# Side-chain changes in a minibinder against Pcc1

The target was the transcription factor Pcc1 from Nematocida.

Target sequence: MKSKLELRITTERSDILQKCLSDAVGGIEIEKTDNEVVIRLEESGRLMKNAHVLVTYANYILKTINELEEFNKELEQ

Starting binder: QKIDLDDLSDSENPKFLLFLLARLFKPVYDLIEEMAKKKKLGDPKARKKYEKMKDRATEIAKRQMEEIEEEFEEEEEQ

A model of the two together, with the target as the first chain:
Amino acid sequence: MKSKLELRITTERSDILQKCLSDAVGGIEIEKTDNEVVIRLEESGRLMKNAHVLVTYANYILKTINELEEFNKELEQ
Amino acid sequence: QKIDLDDLSDSENPKFLLFLLARLFKPVYDLIEEMAKKKKLGDPKARKKYEKMKDRATEIAKRQMEEIEEEFEEEEEQ
């Protein structure tokens, strides 16, 4: 039996997140809507570890974008 | 030059952090160019802002990647 996992990440920055992951990581199936990125993973013996890694990187990408947007506001003062 | 998903968590690859900064965050750097573009990069002020944004992004990315690397090392010790 093969396990499958679907990660759904709700974010206003779905365009950037999808692009970051899709351009850098091979072997993932990734889709984007207006406010959601959906990543589909198939069993490879490392399913849960790979899912954790992707969520961790997605979180840091989004945090980086948020910090940059706040810095941009400071520069415009 | 994508990284294989199975290799993402390999903490023994010393070039992994550099790959992440260059490849994973490239669209973030492109976003910085777009943020400055509305003020024209030919304008010295806009160019200076663009350079400051790039420097800040690199600092943030390095800090966050070091935190990620440290987090994964702790998981491997179990």

All structures and binding effects here were predicted by computation, and none was measured.

## Step 1: A57R

A57R scored below the starting design, which remained the reference. Ala57, on the binder's third helix, had packed against target Leu68. A long, charged arginine may not fit that close nonpolar contact, but the variant's pose was too uncertain to confirm this.

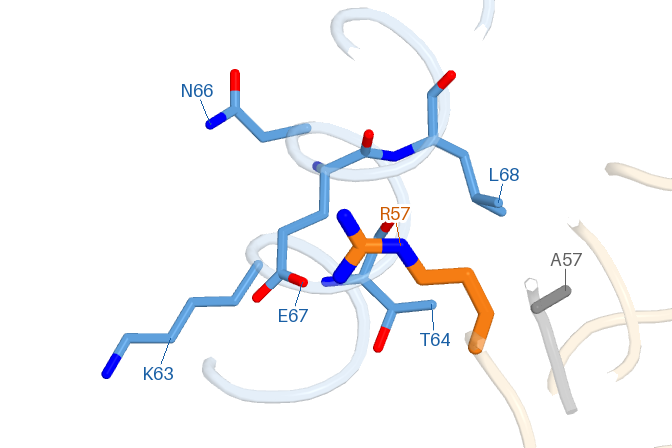
A57R, laid onto the earlier design's pose near target Thr64, Glu67 and Leu68, with the old side chain gray, the new one orange and target residues blue. Each close-up shows one of several predicted models, with close polar atoms joined by dashes; only those that persist from model to model count as bonds in the text.

## Step 2: V28I

V28I was predicted to stabilize the complex and became the reference. On the binder's second helix, Val28 had touched target Ile65, whereas isoleucine lay against target Cys20 and Thr64. The extra carbon probably helped this branched, nonpolar side chain reach between two target helices, although binder Leu8 and Phe25 lost some packing.

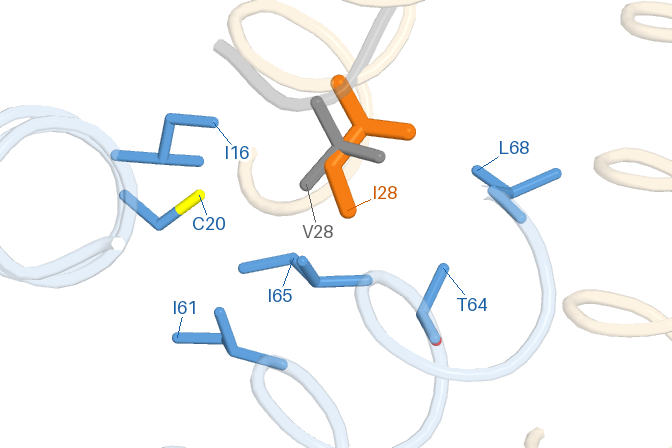
V28I with target Cys20, Thr64 and Ile65.

## Step 3: L20T + K49E

Predicted affinity was lower with L20T + K49E, and the pair was dropped. In the binder's second helix, Thr20 still touched target Tyr57 but lacked leucine's contact with target Ala24 and its backbone hydrogen bond to Tyr57.

In the third helix, Lys49 had hydrogen-bonded to target Asn72, packed on Leu75 and formed a salt bridge with Glu76. Glutamate only grazed Leu75, and its charge would be expected to repel Glu76. Either change could have caused the drop.

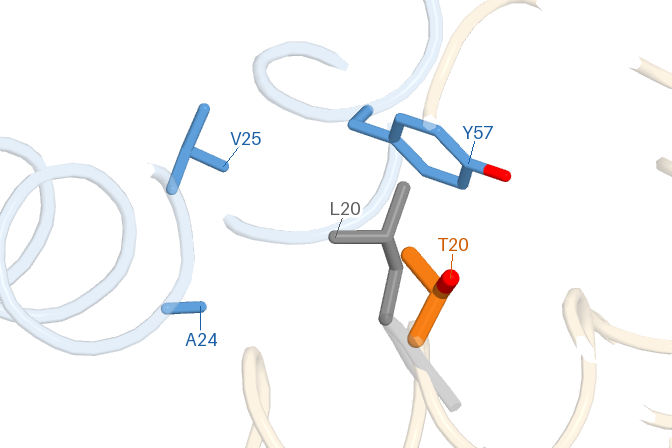
L20T with target Ala24, Val25 and Tyr57.

## Step 4: K2M + L31F

K2M + L31F scored about level with the reference and was not kept. In the binder's opening loop, methionine retained contact with target Val25 and Gly26, but lost lysine's packing on Asp23 and Ala24 and its hydrogen bond to the Ser22 backbone. On the second helix, Phe31 rested on target Ile16, where leucine had only brushed Arg13. A loss and a gain may have cancelled, or neither mattered much.

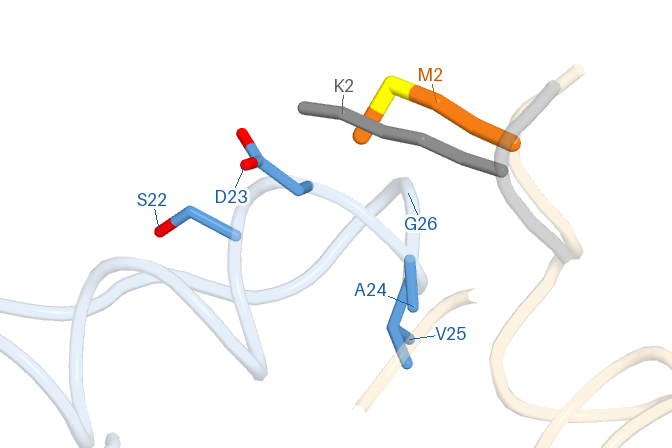
K2M with target Ser22 through Gly26.

## Step 5: K49Y

K49Y scored above the reference and replaced it. Binder Tyr49 preserved the hydrogen bond to target Asn72 and the packing on Leu75, while giving up the salt bridge to Glu76. A ring offers leucine a broad surface and is less flexible than lysine, which may have outweighed the lost charge pair. Binder Lys39 also gained a hydrogen bond to target Asn72.

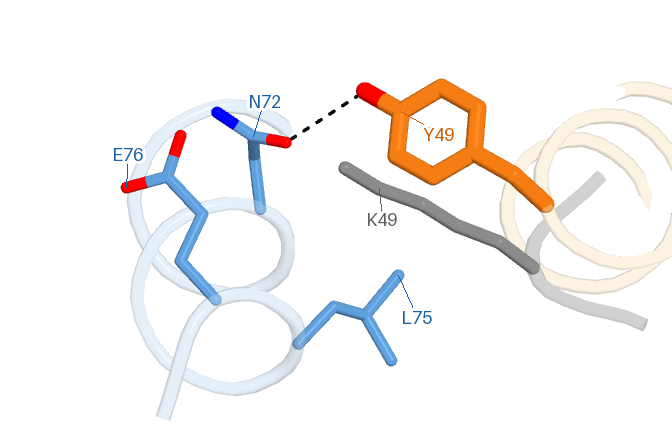
K49Y with target Asn72, Leu75 and Glu76.

## Step 6: R23E

R23E was predicted to destabilize the complex, so arginine stayed. On the binder's second helix, Arg23 had packed on target Ala24, which the shorter glutamate hardly reached. Placing a negative charge near target Asp23 may have added to the cost.

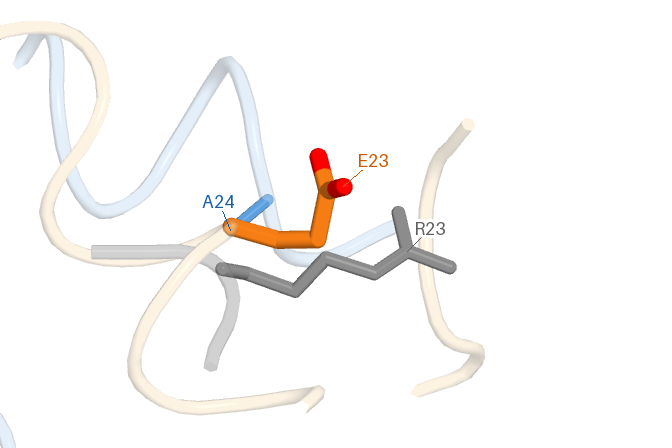
R23E with target Ala24.

## Step 7: E34W + R56A

E34W + R56A scored below the reference and was discarded. Position 34, on the binder's second helix, made no lasting target contact as either residue. On the third helix, Arg56 had paired with target Glu67 and lain against Leu68 and Phe71, and alanine kept only the Phe71 contact. Those losses offer a plausible explanation, though the two changes were not separated.

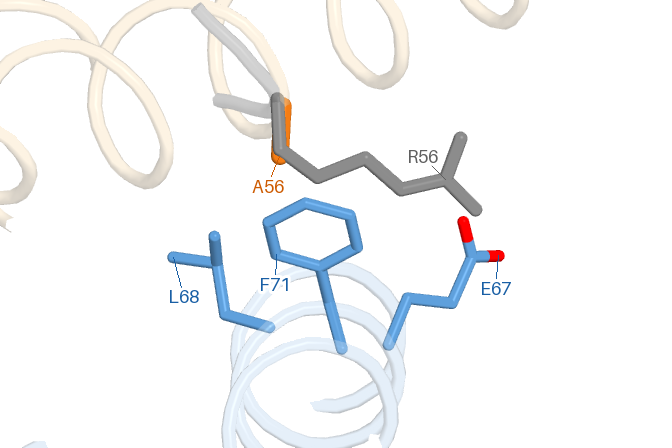
R56A with target Glu67, Leu68 and Phe71.

## Step 8: Q64H

With Q64H, predicted affinity was lower, and the reference stood. Gln64, on the binder's third helix, had packed on target Tyr60 and hydrogen-bonded to Thr64. Histidine did both and also touched target Lys63. Binder Lys39 lost contact with target Glu76, but the local contacts did not explain the result.

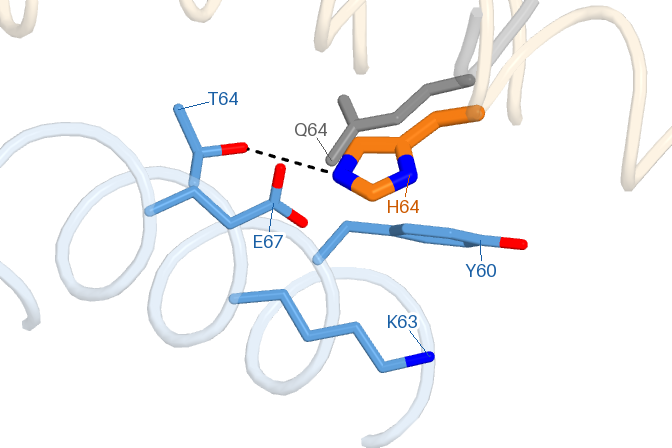
Q64H with target Tyr60, Lys63 and Thr64.

## Step 9: Y49F

Y49F was predicted to destabilize the complex and was set aside. The binder's phenylalanine packed on target Asn72 and Leu75, but without a hydroxyl it could not make tyrosine's hydrogen bond to Asn72. Since the residues differ only in that group, the bond probably contributed to tyrosine's advantage.

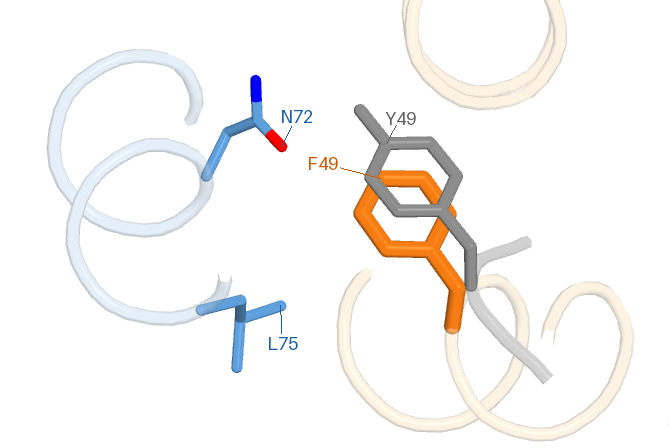
Y49F with target Asn72 and Leu75.

## Step 10: L20F

L20F scored below the reference, so leucine was retained. Binder Phe20 touched target Ala24 and Val25 as well as Tyr57, but the backbone hydrogen bond to Tyr57 disappeared. Binder Leu5, Leu8 and Leu17 also each lost a packing partner, while a few contacts formed elsewhere. The larger ring may have displaced its neighbors.

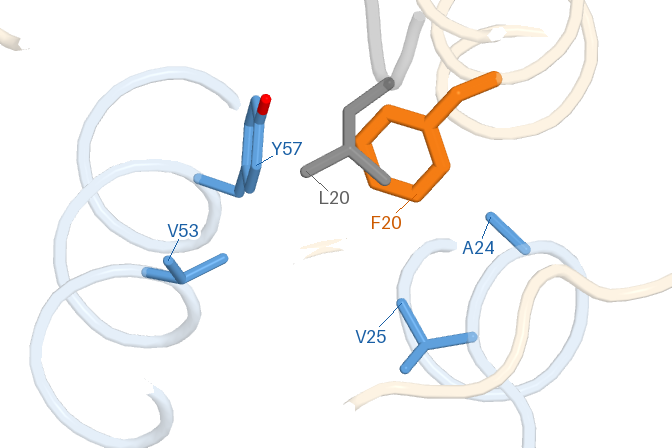
L20F with target Ala24, Val25 and Tyr57.

## Step 11: K52W

Predicted affinity was far lower with K52W, which was rejected. Lys52, on the binder's third helix, had rested on target Leu75, and tryptophan reached Phe71 too. Contacts shifted at the distant end of the interface, including the loss of binder Leu17 against target Thr56. The bulky ring may have disturbed how the binder sat.

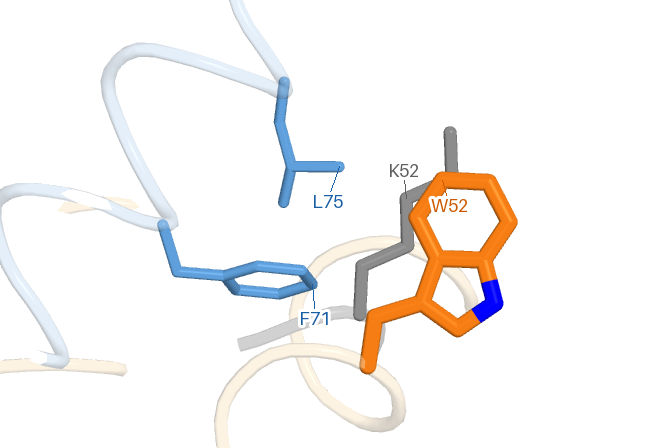
K52W with target Phe71 and Leu75.

## Step 12: K52M

K52M also scored below the reference, though by less, and lysine stayed. Like tryptophan, the binder's methionine touched target Phe71 and Leu75. Because it is slender, bulk alone could not explain both results. This position may favor a side chain that packs with its stem while keeping a charged tip in water.

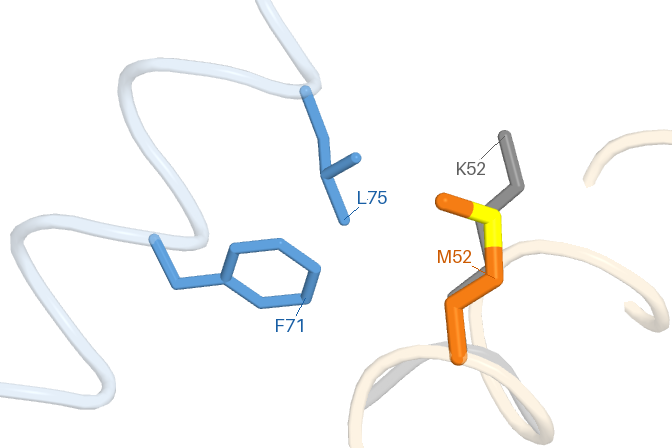
K52M with target Phe71 and Leu75.

## Step 13: Q64D

Q64D was predicted to destabilize the complex and was not carried forward. Binder Asp64 kept the packing on target Tyr60 and the hydrogen bond to Thr64, so its own contacts gave no clear reason. Aspartate is less favorable in helices and brings a negative charge near target Glu67, either of which might have hurt.

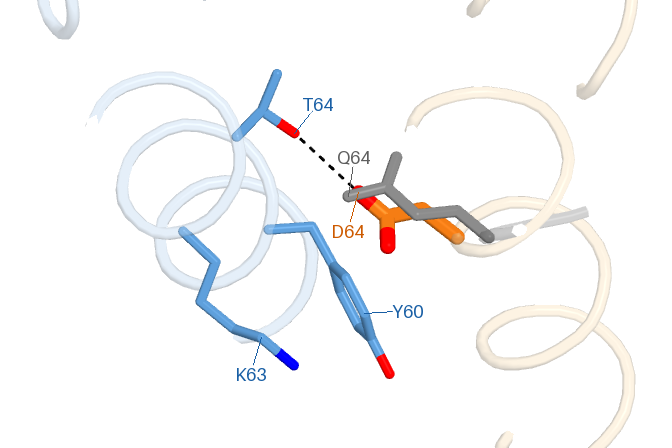
Q64D with target Tyr60, Lys63 and Thr64.

## Step 14: M35T + R56I

M35T + R56I scored far below the reference and was dropped. Met35, on the binder's second helix, had packed on target Asn72, while binder Arg56 had engaged target Glu67, Leu68 and Phe71. Neither replacement held a stable contact. Both are shorter and branch near the backbone, so they probably lacked the reach, but their separate costs remained unknown.

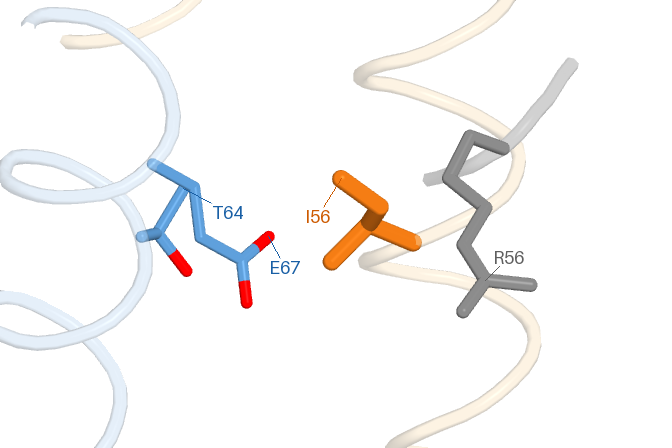
R56I near target Thr64 and Glu67, with the old binder laid onto the new pose.

## Step 15: Y49R

Y49R gave lower predicted affinity, and tyrosine remained. Binder Arg49 hydrogen-bonded to both the side chain and backbone of target Asn72, packed on Leu75 and restored the salt bridge with Glu76. Even so, it trailed tyrosine, as lysine and phenylalanine had. Together these results suggest that the site prefers a ring and a hydrogen-bonding group in the same residue.

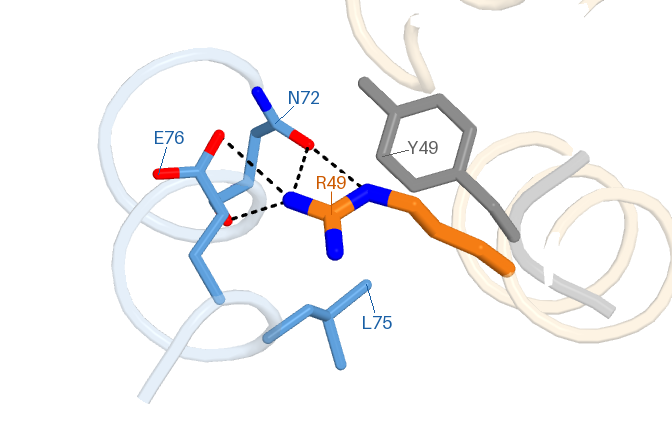
Y49R with target Asn72, Leu75 and Glu76.

## Step 16: D30H

D30H was predicted to destabilize the complex greatly, so the reference was unchanged. Asp30, on the binder's second helix, had formed a salt bridge with target Lys19, whereas histidine found no lasting partner. Losing the negative charge is the likeliest cause, although binder Leu17, Leu20 and Leu24 also lost contacts.

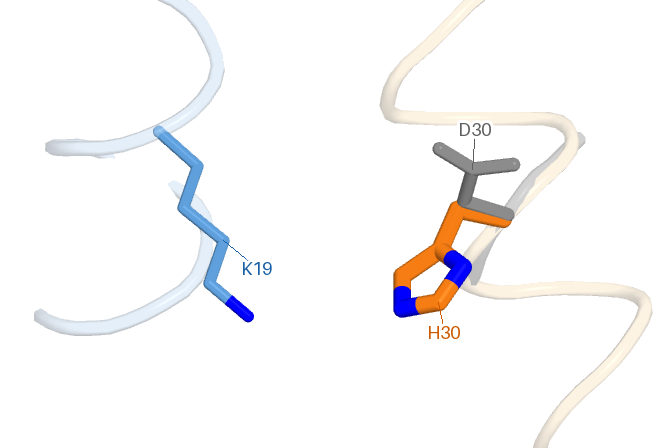
D30H with target Lys19.

## Step 17: A61I + Q64H

A61I + Q64H scored far above the reference and took its place. On the binder's third helix, Ala61 had made no stable target contact, and isoleucine only grazed target Thr64. Binder His64 again packed on target Tyr60 and Lys63 and hydrogen-bonded to Thr64. Elsewhere, binder Ile32 regained target Leu68, and binder Arg23 bonded to the backbone of target Asp23.

Q64H alone had scored below this same reference, so adding Ile61 made the difference. Its slight target contact hardly explained so large a gain, and it may instead have firmed up the packing between the binder's helices. A61I was never tried alone, leaving open whether it needed histidine.

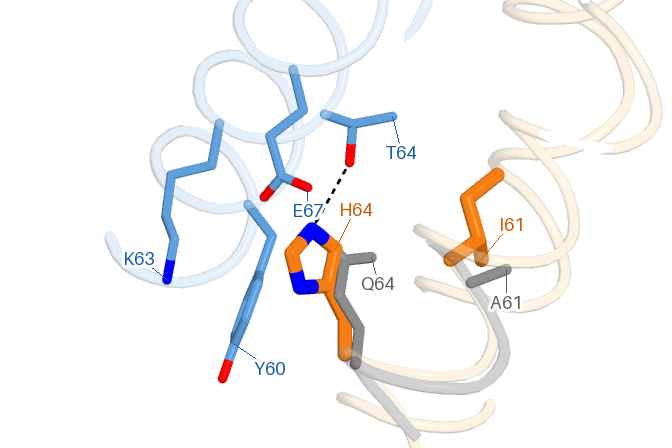
A61I + Q64H with target Tyr60, Lys63, Thr64 and Glu67.

## The resulting design

The best design carried V28I + K49Y + A61I + Q64H. It scored far above the start, and its interface was predicted with confidence.

Final binder: QKIDLDDLSDSENPKFLLFLLARLFKPIYDLIEEMAKKKKLGDPKARKYYEKMKDRATEIIKRHMEEIEEEFEEEEEQ

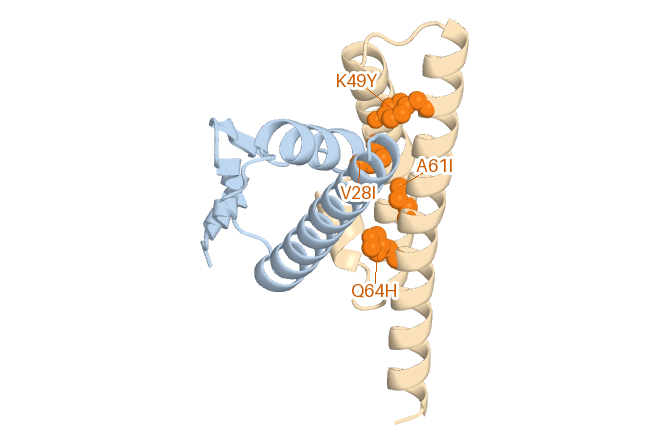
The whole final complex, with the target pale blue, the binder pale orange and side chains that differ from the start as orange spheres.

## What the predictions favor against Pcc1

The modelled interface followed the target helix from Tyr57 to Leu75, covered largely by binder Leu20, Leu21, Leu24, Ile28, Ile32, Met53, Ala57 and Ile60. Here the predictions favored nonpolar side chains of fitting size: isoleucine over valine at 28, leucine over phenylalanine at 20 and, less certainly, alanine over arginine at 57. Isoleucine at 61 was favored alongside histidine at 64, although neither histidine nor aspartate at 64 helped alone.

Around that core, the predictions favored binder Tyr49 against target Asn72 and Leu75, Arg23 near target Ala24, and Lys52 on target Leu75. They also supported keeping Asp30, although its salt bridge to target Lys19 was not among the final model's contacts. Long side chains at binder positions 35 and 56 looked preferable, based only on paired changes.

The changes to avoid were acids near the target's acidic residues, tryptophan or methionine at binder position 52, and removal of the Tyr49 hydroxyl. Extra contacts alone were a poor guide, since several side chains touched more of the target and still gave lower predicted affinity.